# Minibinder design against Synechocystis Hik34

The target is the histidine kinase domain of the sensor kinase Hik34 from Synechocystis sp.

Target sequence: ALTHEVRTPLTSIRTLTKLLLRRKDLSPEVLKRIESIDRECSDQISRMDLIFRATELESTPLPELVVPLTVTSLEAVFQAGIPRWQKQAQRYNVNLQAQIPHSLPQVWSNPSLLDQVLGGMIEKFVRNFNGGGEINLQITTAGDQLKVQFHTQSVHQANPVRALGELLMFQPQTGCLSLNWDVTKNLFQLLGGKLIVRRRSPSEEILTIYLKCEQ

Starting binder: SSSDEEKELIKLYRFLRKNGDFETFKKELLKIIELIEELINSGELSDEIVKKLSKALRKLRFFFPFLNKLAEREEEEDEDEEEEEEEEER

Co-folded model of the target and the binder:
């Protein structure tokens, strides 16, 4: 009830701003203000949805959480996700670059969950950057595992990712998953993988995700 | 019941509070309110649209006293826990 009452006015504002952005009789200055409002409302709605879904999922013990696994193409997941993540990063003056090797082995994972987890992690990084920054995505093989690395560089000093609180994510088809740091690590362990974060400097962190190859 | 809803909201506040998320949530909501007020004051919008935006603003402002009340309650509980930890260390 409370979430609906706050989300509804934000959604109403977004509907109005989207209609107003189509107008040709408004000044460029007013249109720029409307664009800012639309963006801020969209961000807040997404944050609210993730937060309220995360609180529901935190009341569900992790061992009872069913995460179906299937043979998953990381190439397909990243090809679909990277353009969205780049747009998301550009909103915060962050340049996200990725080179996805051709012919990657497949992994045991959940493509929808993986997309949501990666999107949520990128959101946390870009919102934490002061004055923008860069994210470079690399994928390499390491024996029977794939190593997915996000090399992050903020223009100014940024708080460690572990100190940013909980990583938020939700999965629209099956509900929300709460992804605080401990939950995120446990989730990757359930998927047969591992999550590591190394802080190299006050402005540089490397996030490494290992996923187990299908073979 | 409203007691169950209040317990869920306290869980939400605690979730937001880690690493300053609650204050960021409030700040971003206030930013939206300010931007809309500036847009209304531009004078370029019809009266009909101004009414719709003003209605949405009133609903957004409705929750600030409630959110502040939750934050006040949780700060009091944290202070009590910190005082207990300091006394135990002595």
């Amino acid at each position: 009830a409370l979430t609906h009452e706050v989300r509804t006015p934000l959604t109403s504002i977004r509907t109005l701003t989207k209609l107003l952005l189509r107008r040709k009789d408004l000044s460029p200055e007013v249109l720029k203000r409307i664009e800012s409002i639309d963006r801020e409302c969209s961000d807040q709605i997404s944050r609210m949805d993730l937060i309220f879904r995360a609180t529901e999922l935190e009341s569900t013990p992790l061992p009872e959480l069913v995460v179906p696994l299937t043979v998953t193409s990381l190439e397909a997941v990243f090809q679909a996700g990277i353009p969205r993540w780049q747009k998301q990063a550009q909103r915060y003056n962050v340049n996200l670059q990725a080179q996805i090797p051709h012919s990657l082995p497949q992994v045991w994972s959940n493509p929808s969950l993986l997309d949501q987890v990666l999107g949520g992690m990128i959101e946390k990084f870009v919102r934490n950057f002061n004055g923008g920054g860069e994210i470079n995505l690399q994928i390499t093989t390491a024996g029977d595992q794939l190593k997915v690395q996000f090399h992050t560089q903020s223009v100014h000093q940024a708080n460690p990712v572990r100190a940013l609180g909980e990583l938020l994510m939700f999965q629209p088809q099956t509900g929300c998953l709460s992804l605080n740091w401990d939950v995120t690590k446990n989730l990757f362990q359930l998927l047969g993988g591992k999550l590591i974060v190394r802080r190299r400097s006050p402005s540089e962190e490397i996030l490494t995700i290992y996923l187990k190859c299908e073979q | 019941s409203s007691s169950d809803e209040e317990k869920e909201l306290i869980k939400l506040y605690r979730f937001l509070r880690k690493n300053g998320d609650f204050e960021t949530f409030k700040k971003e909501l206030l930013k939206i309110i300010e931007l809309i007020e500036e847009l209304i004051n531009s004078g370029e919008l019809s009266d009909e649209i101004v009414k719709k935006l003003s209605k949405a603003l009133r609903k957004l402002r409705f929750f600030f006293p409630f959110l502040n009340k939750l934050a006040e309650r949780e700060e009091e509980e944290d202070e009590d826990e910190e005082e207990e930890e300091e006394e135990e260390e002595r």

None of these binders was made or assayed; all structures and effects on binding are predictions.

Round 1. L12F, D21E, I32R and E44F were predicted to diminish binding sharply, leaving no reliable pose. Binder I32 had packed against target L10, E40, C41 and Q44, while binder E44 had hydrogen-bonded to target S27. Crowding an arginine into the first site or losing those bonds could have been costly, but the mutations were not separated.

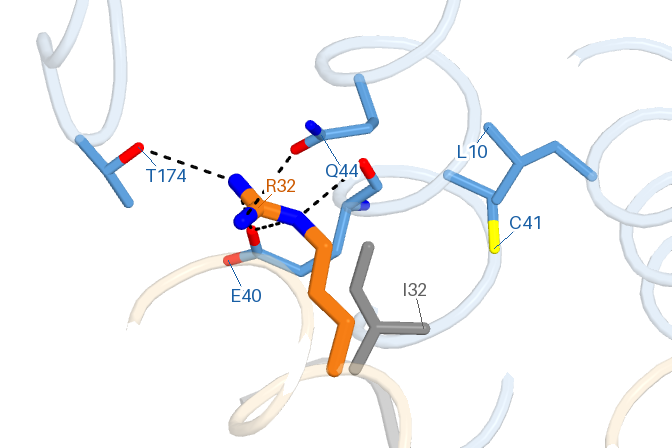
I32R near target L10, E40, C41 and Q44, with the old side chain gray, the new one orange and target residues blue. Here and below, any dashes link polar atoms that lie close in one sampled model; some don't hold up in repeat predictions, and the text doesn't count them.

Round 2. With D21Q and L35N, predicted affinity was higher, and this became the current lead. On helix 2, N35 kept the leucine's contact with target I37, gave up S36 and added a hydrogen bond to E40, suggesting that an amide suited this partly polar spot. Position 21, previously unengaged, reached target M169. Salt bridges also formed from binder K18 and E38 to target E58 and R33, respectively, so neither mutation could take sole credit.

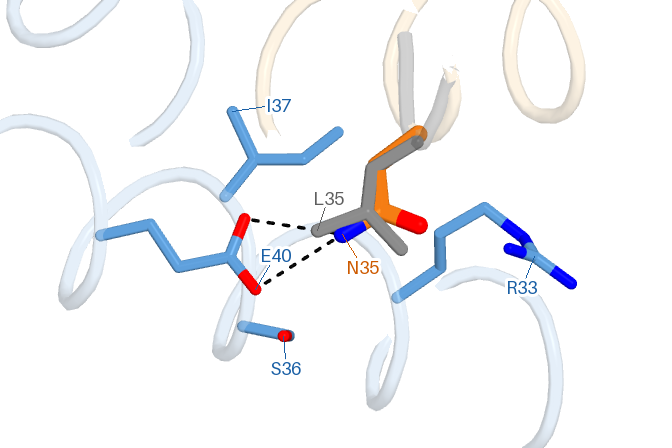
L35N beside target R33, S36, I37 and E40.

Round 3. E38R and F66Y left predicted affinity about the same and were not kept. Binder R38 still packed against target R33, but like charges now faced each other in place of a salt bridge, suggesting that the bridge was dispensable. Position 66 made no lasting contact in either form.

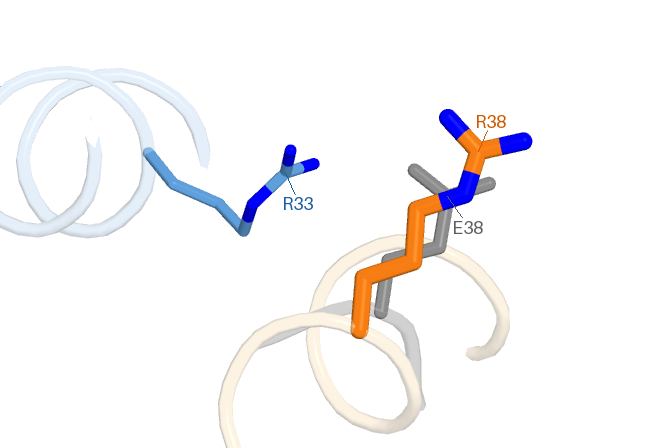
E38R next to target R33.

Round 4. The modelled interaction held steady with L12V and K31R, and the current lead stayed. The smaller valine on helix 1 still reached target I51, and arginine preserved the lysine's salt bridge to target E40. Both mutations conserved the existing chemistry, which probably explained their tolerance.

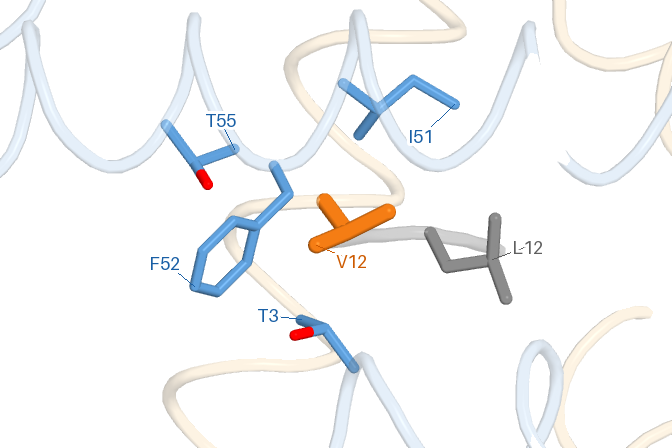
L12V with target T3, I51, F52 and T55.

Round 5. L29V, N35E, L45A and L60M made the modelled interaction much weaker, and no dependable pose emerged. Binder E35 put an acid where asparagine had hydrogen-bonded to target E40, inviting repulsion. The replaced leucines had also packed against the target: 29 against V6, L10 and Q44, 45 against L20, and 60 against P9 and L10. Any of these changes could have contributed.

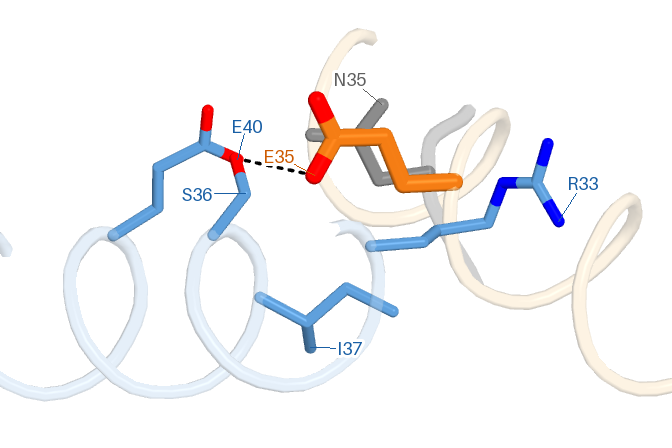
N35E among target R33, S36, I37 and E40.

Round 6. I36T and I49E had little effect on predicted binding and were set aside. Binder T36 only grazed target I13 and I37, where isoleucine had packed. On helix 3, E49 retained contact with target L20, added L16 and formed a salt bridge with R23. Gain and loss may have cancelled, or both may have been small.

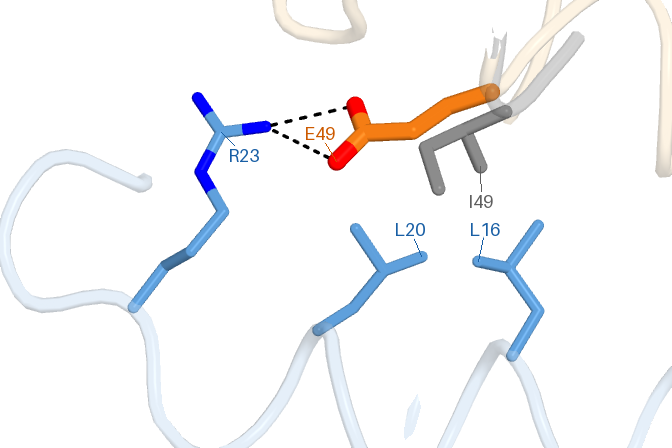
I49E alongside target L16, L20 and R23.

Round 7. Predicted affinity was far lower with F25Y and L53A. Binder Y25 still touched target Q44 but lost the backbone hydrogen bond to it and the packing against M48. Binder A53 lost target I13 and scarcely reached L16. Hydrophobic contact thinned on both helices 2 and 3, a plausible cause of the drop.

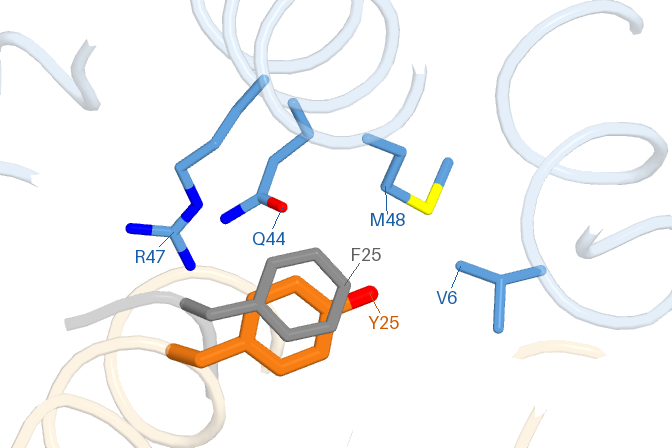
F25Y near target V6, Q44, R47 and M48.

Round 8. L9M, L16M, E28D and F63L left the modelled interaction essentially unchanged and were not adopted. The methionines at 9 and 16 kept their contacts with target L2 and I51, respectively, and binder L63 still covered target V6. These sites appeared to accept other sizeable hydrophobic residues. Binder D28 gained a salt bridge to target R47, with no net benefit.

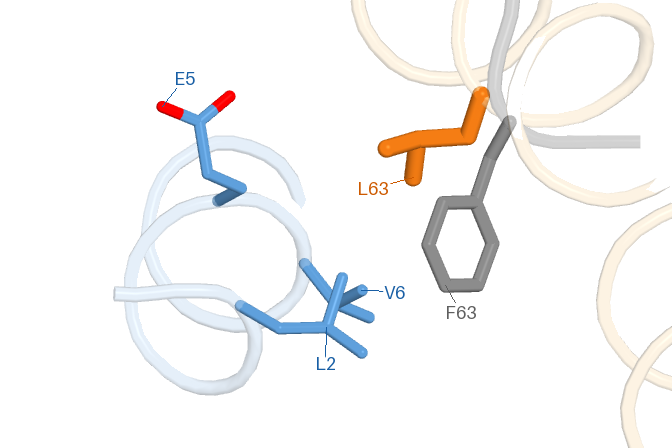
F63L beside target L2, E5 and V6.

Round 9. E5R and F66L were predicted to be roughly neutral, so the current lead remained. Binder position 5 exchanged contact with target A1 for a salt bridge to target E5, while 66 stayed unengaged. An ion pair at this edge may have been too exposed to add much.

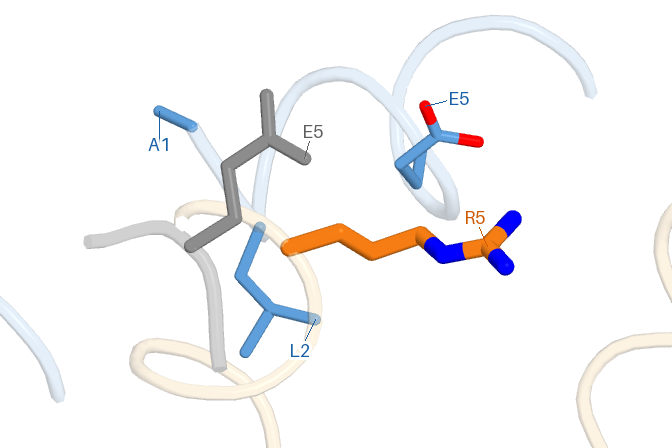
Binder E5R with target A1, L2 and E5.

Round 10. The modelled interaction got much weaker with I32L, E38M, L39F and E44D. The shorter D44, in the binder's loop, lost its hydrogen bonds to target S27 and paired with R33, which binder M38 no longer contacted. Binder L32 kept the same partners, and F39 spread beyond target I34 and I37 onto V30 and R33. Binder F25 also lost its hold on target Q44, so the bulkier ring or altered loop may have disturbed the seating of helix 2.

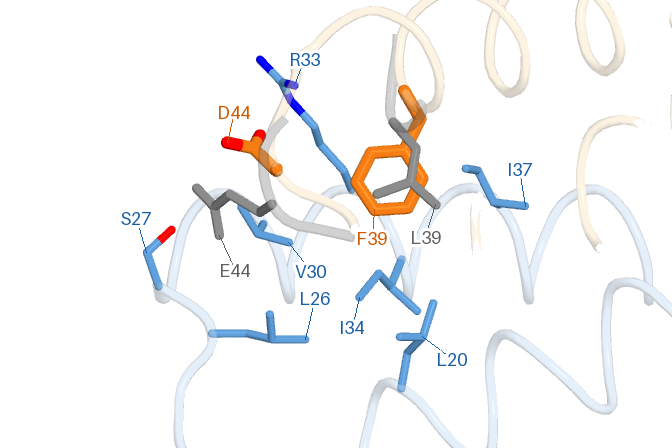
L39F and E44D with target S27, V30, R33, I34 and I37.

Round 11. D4R, F15A, K52R and E74D were predicted to boost binding, and all were carried into the current lead. Binder F15 had packed against target I51, A54, T55, E58, L167 and M169, whereas alanine merely brushed I51 and T55. Binder R52 stayed on target L16, R4 came just within reach of target E5, and D74 made no lasting contact. Binder E8 gained contact with target T3. Removing the ring may have let helix 1 settle differently, but the contacts did not clearly explain the gain.

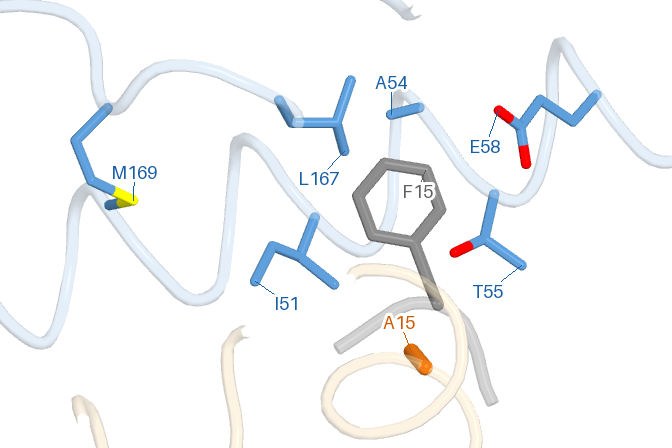
F15A facing target I51, A54, T55, E58, L167 and M169.

Round 12. R4E, K18R, N19D and L39N made predicted affinity much lower. Binder N39 left hydrophobic target I34 and I37 for V30 and R33, and its new hydrogen bond to R33 probably compensated poorly. Binder R18 kept the salt bridge to target E58, D19 touched target S178, and E4 had no steady partner. Binder E8 and L9 also lost contacts with the start of the target chain.

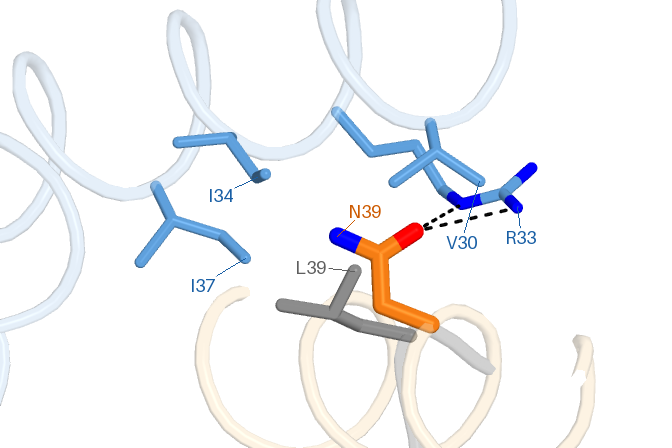
L39N among target V30, R33, I34 and I37.

Round 13. R14I and L16A were predicted to diminish binding greatly. The binder shifted: its previously unengaged position 14 now packed against target A54 and L57, while A16 lost target I51 and only skimmed N186. Since methionine had been tolerated at 16, alanine may have been too small, although the new hydrophobic residue at 14 could also have favored the displaced pose.

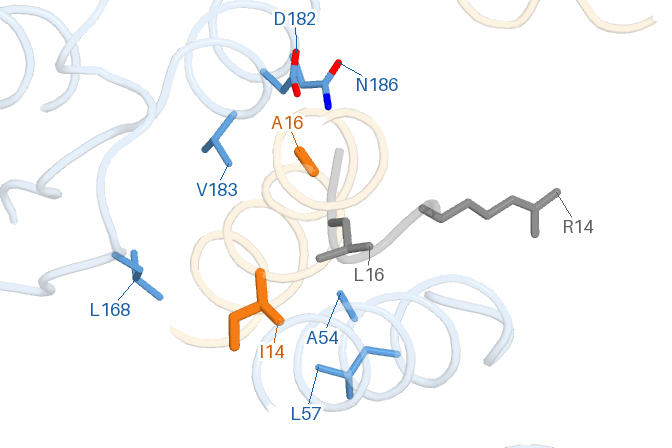
R14I and L16A near target A54, L57 and N186, with the old binder laid onto the new pose.

Round 14. With F25N and L45N, the modelled interaction became far weaker. Binder N25 hydrogen-bonded to target Q44 but lost the ring's packing against Q44, R47 and M48, and binder N45 let go of target L20. Small polar side chains apparently could not replace this nonpolar coverage, though their separate costs were unknown.

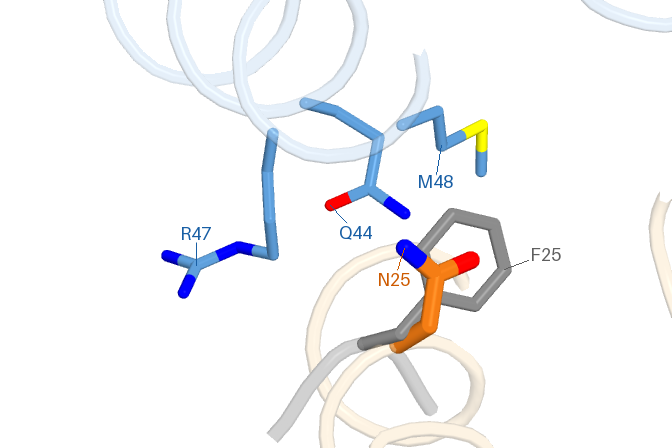
F25N beside target Q44, R47 and M48.

Round 15. Predicted affinity hardly moved with E28Q and A56Q, which were not retained. Binder Q28 added a hydrogen bond to target R47, and Q56 reached target S12 as well as P9 and I13. Binder L53 lost target I13, perhaps offsetting those additions.

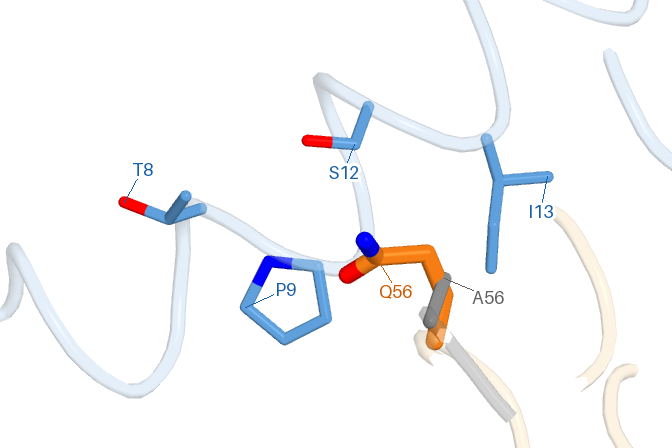
A56Q with target T8, P9, S12 and I13.

The best design came from round 11 and carried D4R, F15A, D21Q, L35N, K52R and E74D. Its predicted binding was far stronger than the starting binder's, and its interface was modelled with confidence.

Final binder: SSSREEKELIKLYRALRKNGQFETFKKELLKIIENIEELINSGELSDEIVKRLSKALRKLRFFFPFLNKLAERDEEEDEDEEEEEEEEER

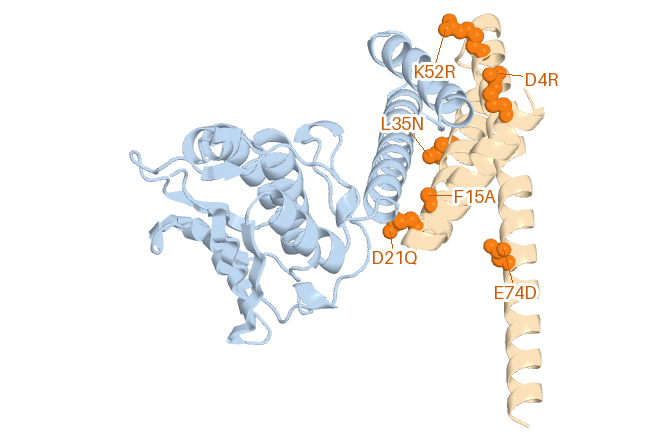
The final complex, with the target pale blue, the binder pale orange and side chains that differ from the start as orange spheres.

Overall, the predictions favored hydrophobic coverage along the target's helices: binder F25 on target M48, I32 on C41, L39 on I34 and I37, L45 on L20, L53 on I13 and L16, and L60 on P9 and L10. They also favored a sizeable nonpolar residue at binder 16, against target I51. Polar contacts completed the preferred interface, with binder N35 bonding to target E40 and R33, binder E44 to target S27, and binder E8 to the backbone of target H4 to V6. Position 15 did not need a ring.

The predictions disfavored shrinking the hydrophobic anchors or making them polar, and even the close replacements F25Y, I32L, L39F and E44D appeared only in much poorer designs. Because mutations always came in groups, these were cautions rather than isolated effects. New salt bridges from binder positions 5, 28 and 49 brought no net predicted gain, so preserving the packing appeared to matter more than adding charge pairs.